Nanobody design against Chryseobacterium glutathione synthase

The target, glutathione synthase from Chryseobacterium (possibly a single domain of it): MAQVNFNEDDFIRTEDGNYEIEYTINEIGLGSNLIVERKQADGNYEVVTAEITRKDDSVFIVWSEPFNGRLIFEK

The starting nanobody: QLQLVESGGGLVQAGGSMRLSCAASRNTDFRYSGWHRQAPGKQRELVAKIVLSSTYYADSVKGRFTISRDNTKNTVYLQMNSLKVEDTAVYYCAARALGDPDMYWGQGTQVTVSS

Here is the predicted structure of the unmutated complex.
Amino acid sequence: MAQVNFNEDDFIRTEDGNYEIEYTINEIGLGSNLIVERKQADGNYEVVTAEITRKDDSVFIVWSEPFNGRLIFEK
Amino acid sequence: QLQLVESGGGLVQAGGSMRLSCAASRNTDFRYSGWHRQAPGKQRELVAKIVLSSTYYADSVKGRFTISRDNTKNTVYLQMNSLKVEDTAVYYCAARALGDPDMYWGQGTQVTVSS
């Protein structure tokens, strides 16, 4: 399993008021078995049930607010 | 050990224009490039950012400010038009490379808008 970190600044607000992060195949390959985790104040991570959508060569992680976390995936 | 060097700040009259520059110390692919500002007694706030190919602007600067990136110069710009006194702040450049967990910040450049 591989991982990439993201910060709340990586989110872009959507027209419907949610927030999304885009990942491309250059960053995660085809990226399967995706797990999204939020970083807690104590430095531990918790799994969150973020919406994941795919469009063209990109994966989008959608949540109601920006957060610091990581994406876990299979290369 | 990415270093960001800001330039272009100074004194400008209200209604005027100014362009800030932020040069990166090495050639790398960036996931994030952004400008933040902090006015006296206020919290630092996002002004504009580029994440991959998408841009975002704070509502207070939409239509007046433009962020852009020149990858051949490893430089991010903030073009500021129709400046107002409330735009007075220290402006900070921020960037994060692909795959790097750390956000890097410039030293800040003062922008002062006089009426």

Numbering runs sequentially along each chain, with no antibody scheme. The site is acidic: target D9, D10 and E27 lie in helices and E22 on a strand, with I12 and Y23 offering less polar surface. From the binder's CDR1, R31 forms salt bridges with D10 and E27. In CDR2, K49 hydrogen-bonds to the target backbone, and in CDR3, R96 pairs with D10 while L98 rests on E27. All structures and binding effects here are computed, not measured. Each mutant is compared with the baseline, the best design so far.

1. For R31→V/Y56→M, the computed result is weaker binding. Besides its salt bridges, binder R31 hydrogen-bonds to the backbone of target E22 and lies against Y23, whereas Y56 in CDR2 only grazes target I12 and R13. The mutant cannot be placed reliably, but valine lacks arginine's charge and reach, making that change the likelier cause.

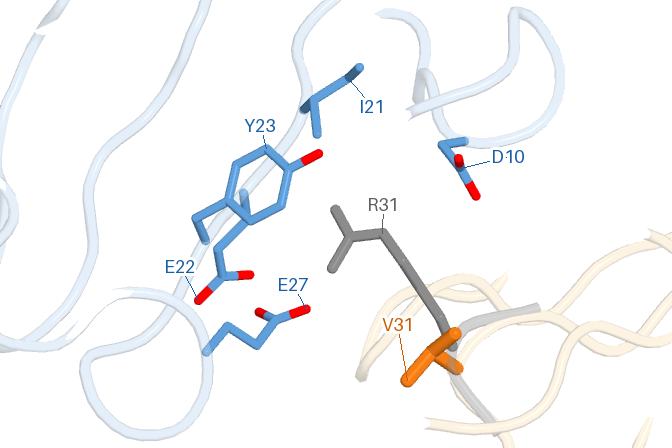
R31→V laid onto the baseline pose near target D10, E22 and E27, with the old side chain gray, the new one orange and target residues blue. Each close-up shows one of several predicted models, with close polar atoms joined by dashes; a bond that most other predictions lack is treated as absent in the text.

2. Compared with the baseline, R31→H/K49→I shows a predicted loss of affinity. Binder K49 donates hydrogen bonds to the backbone of target D9 and F11, which an isoleucine side chain cannot do, and histidine is a short, mostly neutral substitute for R31. The new pose is uncertain, and either change could be responsible.

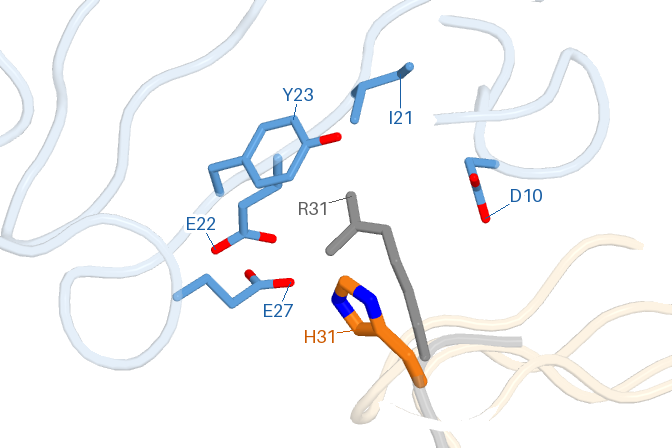
R31→H laid onto the baseline pose near target D10, E22 and E27.

3. With V51→H/P101→Q, predicted binding goes down. V51 in CDR2 sits against target D10 and I12, while P101 in CDR3 just brushes target N5. Histidine may crowd the valine's space, though there is no dependable pose to confirm it.

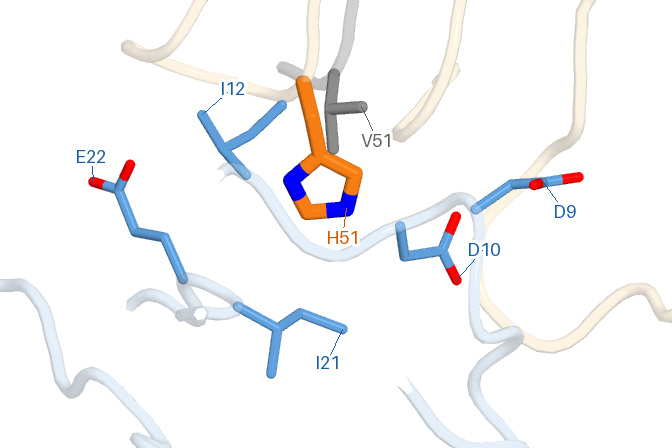
V51→H beside target D9, D10 and I12.

4. Y32→V/S54→G is computed to bind more weakly. The ring of Y32 in CDR1 covers target D9, and S54 in CDR2 touches target I12. Smaller residues plausibly give up that packing, although the mutant's placement is unresolved.

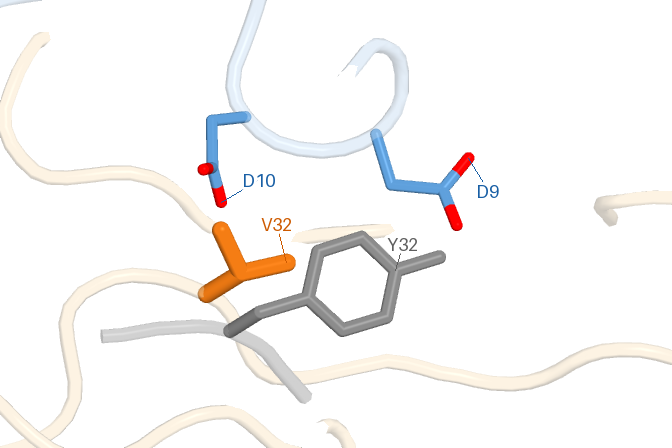
Y32→V beside target D9 and D10.

5. Relative to the baseline, V51→T/R96→T loses predicted affinity. Threonine keeps the shape of binder V51 while adding polarity, but cannot replace the salt bridge from R96 to target D10. With no clear pose, the lost charge is only a suspect.

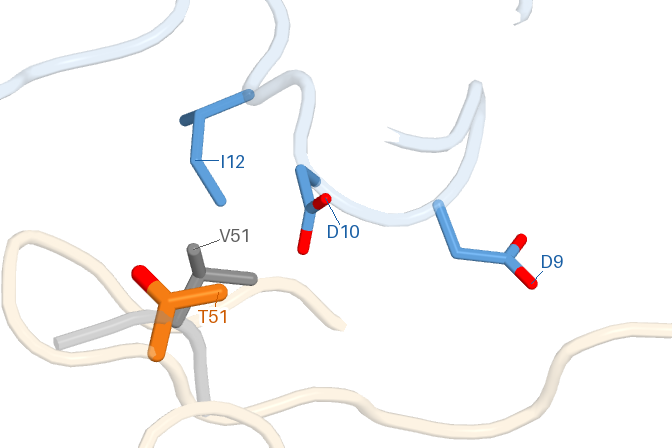
V51→T laid onto the baseline pose near target D9, D10 and I12.

6. With L52→G/G99→D, predicted binding goes up, and this becomes the baseline. CDR2 gives up the packing of L52 on target E22 and of S54 on target I12, but S53 and S54 now hydrogen-bond to E22. Glycine may let the loop settle against that strand. D99 in CDR3, like the glycine before it, makes no consistent contact, though its contribution cannot be separated out.

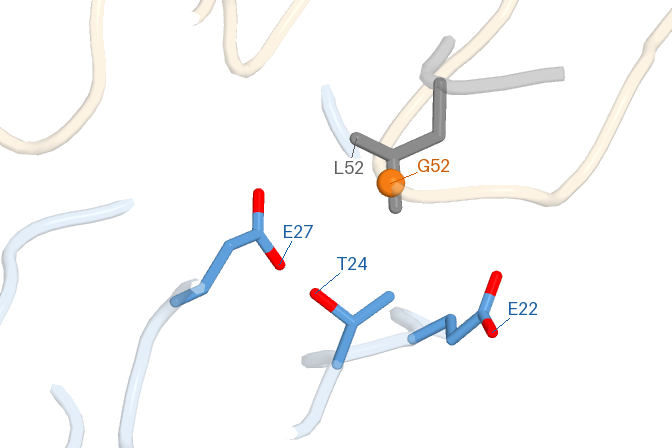
L52→G beside target E22, T24 and E27.

7. For G52→L/L98→I, the calculation gives much weaker binding. Restoring leucine may disrupt the new CDR2 hydrogen bonds, while β-branched isoleucine may fit poorly where binder L98 meets target V4 and E27. No trustworthy pose emerges to distinguish these explanations.

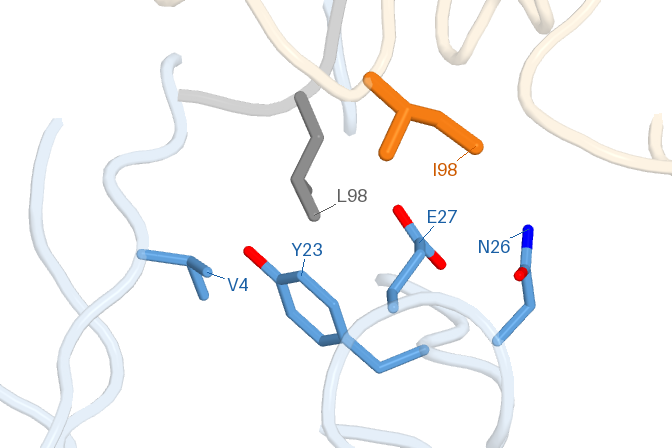
L98→I beside target V4, Y23 and E27.

8. Against the baseline, R31→I/R96→N shows a large predicted loss of affinity. Binder R31 pairs with target E27, and R96 with target D10. The mutant has no well-defined pose, but neither replacement can form a salt bridge, which probably costs it on so acidic a surface.

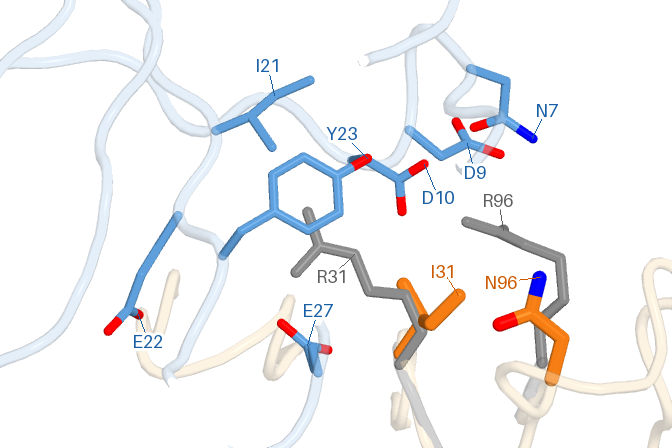
R31→I/R96→N laid onto the baseline pose near target D10, E22 and E27.

9. With T28→F/S53→R, modelled binding rises, and both changes are kept. Binder S53 bonds only to target E22. Arginine retains the backbone bond, forms salt bridges with E22 and D57, leans on T24, and hydrogen-bonds to S58 and the D56 backbone. Its length and charge probably explain the gain, since neither residue at CDR1 position 28 steadily touches the target, but the changes are not tested apart.

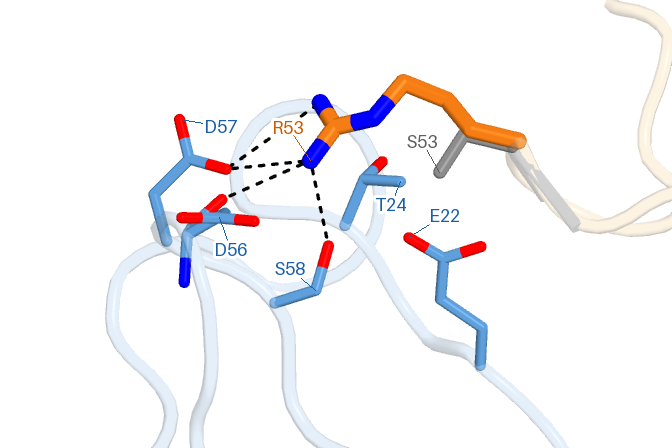
S53→R beside target E22, T24, D57 and S58.

10. Y56→Q/M103→R is computed to bind far more weakly. Binder Q56 keeps tyrosine's contact with target I12, and R103 in CDR3 forms a salt bridge with target D9, which methionine only skims. Meanwhile binder R53 and S54 lose their backbone bonds to target E22, and S54 gains contact with I12. These contacts do not readily explain so large a drop.

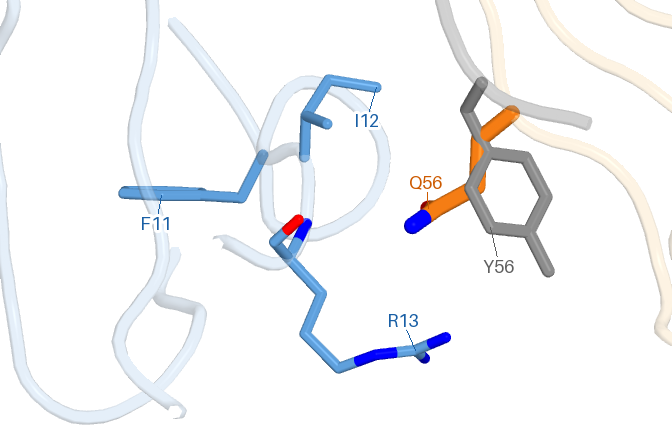
Y56→Q beside target F11, I12 and R13.

11. Compared with the baseline, T55→I/Y56→Q shows essentially no change in predicted affinity and is not kept. CDR2 position 55 grazes target I12 either way, while Q56 stays on I12 and adds a bond to the target R13 backbone. The same backbone bonds to E22 disappear, so neither their loss nor Q56 seems sufficient to explain the previous mutant.

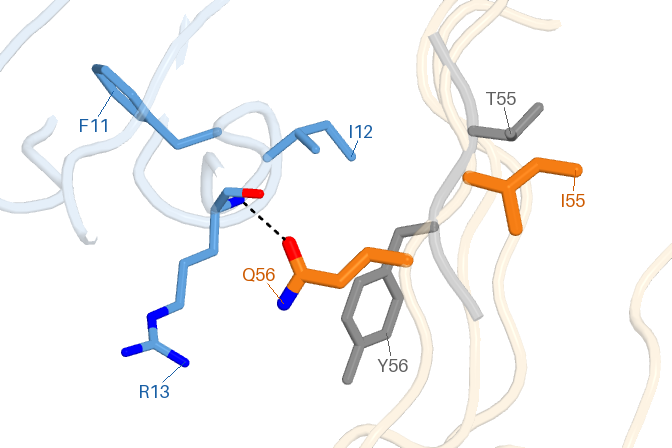
T55→I/Y56→Q beside target F11, I12 and R13.

12. With T55→I/M103→R, predicted binding falls sharply. Both original residues are peripheral, near target I12 and D9 respectively, and the mutant cannot be positioned with confidence. Since I55 and Q56 are tolerated together, R103 is the probable liability here and in mutant 10, for reasons the contacts leave open.

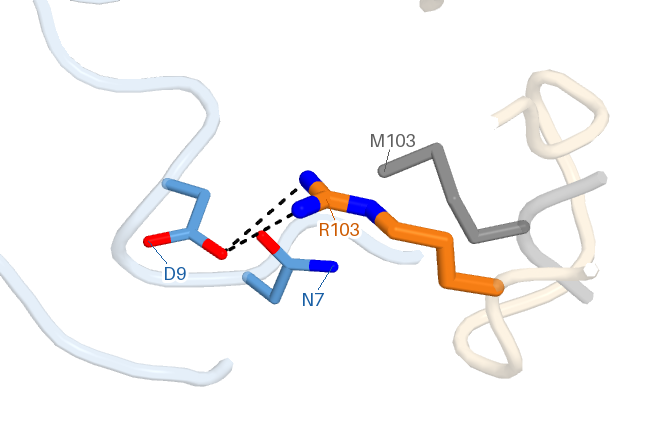
M103→R beside target N7 and D9.

13. For T55→I/L98→W, the computed result is tighter binding, giving a new baseline. Tryptophan keeps leucine's contacts with target V4 and E27 and extends to Y23. Binder D99 now engages target V4 and N5, and R96 meets target N7, although R31 leaves E27 and R53 loses its backbone bond to E22. With I55 still marginal, the broad indole is the likelier contributor.

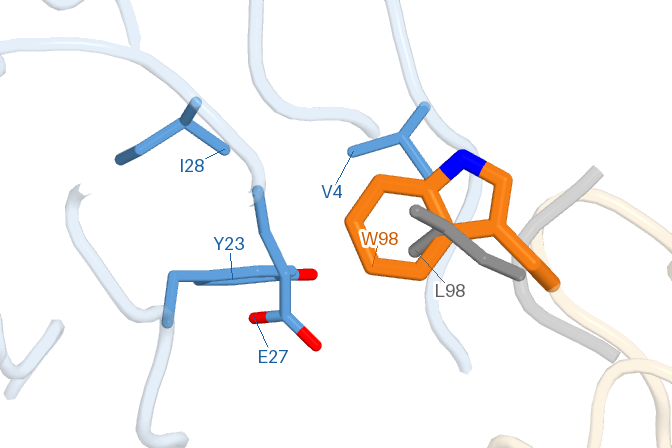
L98→W beside target V4, Y23, E27 and I28.

14. Relative to the baseline, W98→Y/D99→G loses predicted affinity. Tyrosine adds a hydrogen bond to target E27 but no longer covers V4 or Y23. Glycine drops the aspartate's bonds to target N5 and scarcely reaches V4. Both changes may loosen CDR3, despite a new hydrogen bond from binder R96 to target N7.

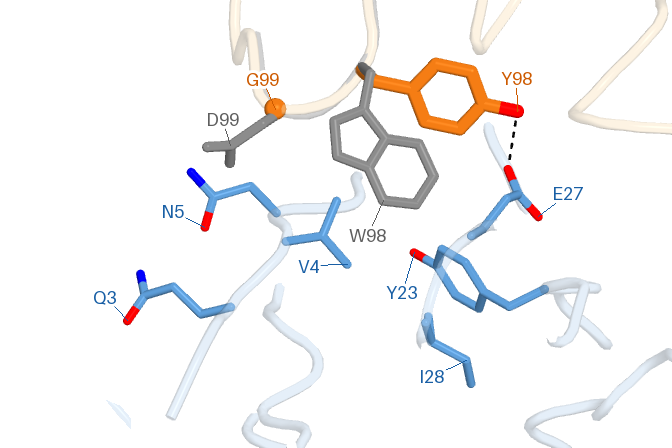
W98→Y/D99→G beside target V4, N5, Y23 and E27.

15. With R53→A/D99→E, predicted binding drops steeply. Alanine hardly reaches target E22 and gives up arginine's contacts with T24, D57 and S58. Glutamate keeps aspartate's charge yet loses hold of target V4 and N5, suggesting that length matters there. Either loss could dominate.

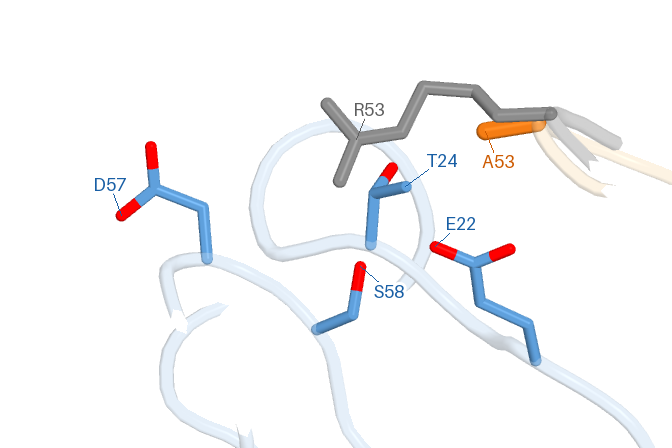
R53→A beside target E22, T24, D57 and S58.

16. R31→Q/Y32→W is computed to bind much more weakly. In this baseline, binder R31 has no salt bridge but still holds the target E22 backbone and Y23, while Y32 rests on target D9. Glutamine may be too short or tryptophan too bulky, though the pose is too uncertain to say.

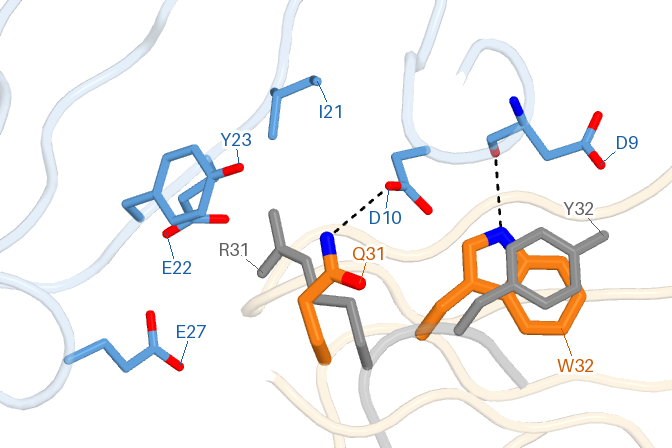
R31→Q/Y32→W beside target D9, E22 and Y23.

17. Against the baseline, K49→R/R96→F shows a large predicted loss of affinity. Phenylalanine cannot reproduce the salt bridge from binder R96 to target D10, and arginine may not fit where K49 meets the backbone of target D9 and F11. Without a reliable pose, both remain inferences.

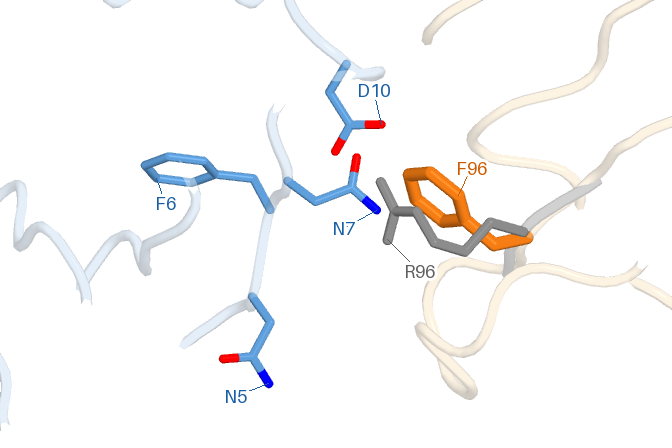
R96→F laid onto the baseline pose near target N5, N7 and D10.

The best design overall is mutant 13: QLQLVESGGGLVQAGGSMRLSCAASRNFDFRYSGWHRQAPGKQRELVAKIVGRSIYYADSVKGRFTISRDNTKNTVYLQMNSLKVEDTAVYYCAARAWDDPDMYWGQGTQVTVSS

It carries T28→F/L52→G/S53→R/T55→I/L98→W/G99→D and is predicted to bind far better than the start, with moderate confidence in the modelled interface.

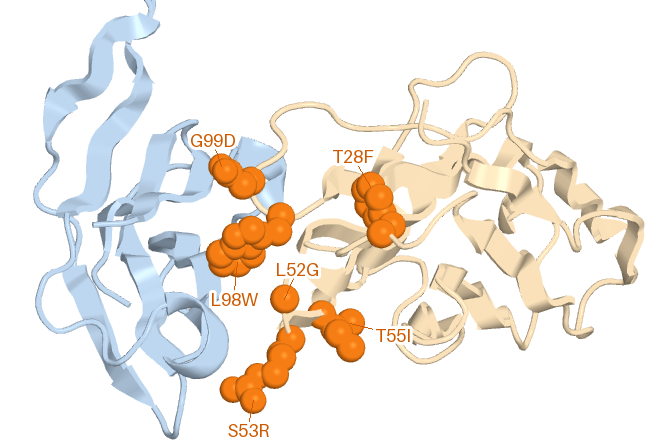
The final complex, with the target pale blue, the binder pale orange and side chains that differ from the start as orange spheres.

Against this target, the predictions favor long, basic side chains at particular binder positions: R53 between target E22 and D57, R96 at D10, R31 at the E22 backbone and Y23, and K49 at the D9 and F11 backbone. They also favor glycine at 52, with S54 bonding to target E22; a broad aromatic at 98, spanning target V4, Y23 and E27; and a short aspartate at 99, bonding to target N5. Binder Y32 and V51 supply packing worth keeping, while 55 and 56 appear more tolerant.

Because the changes come in pairs, these preferences are inferred. The predictions argue against removing those basic residues, restoring bulk at 52, or placing arginine at 103, even though it can form a salt bridge. They also counsel caution with swaps that look conservative, such as K49→R, L98→I and D99→E.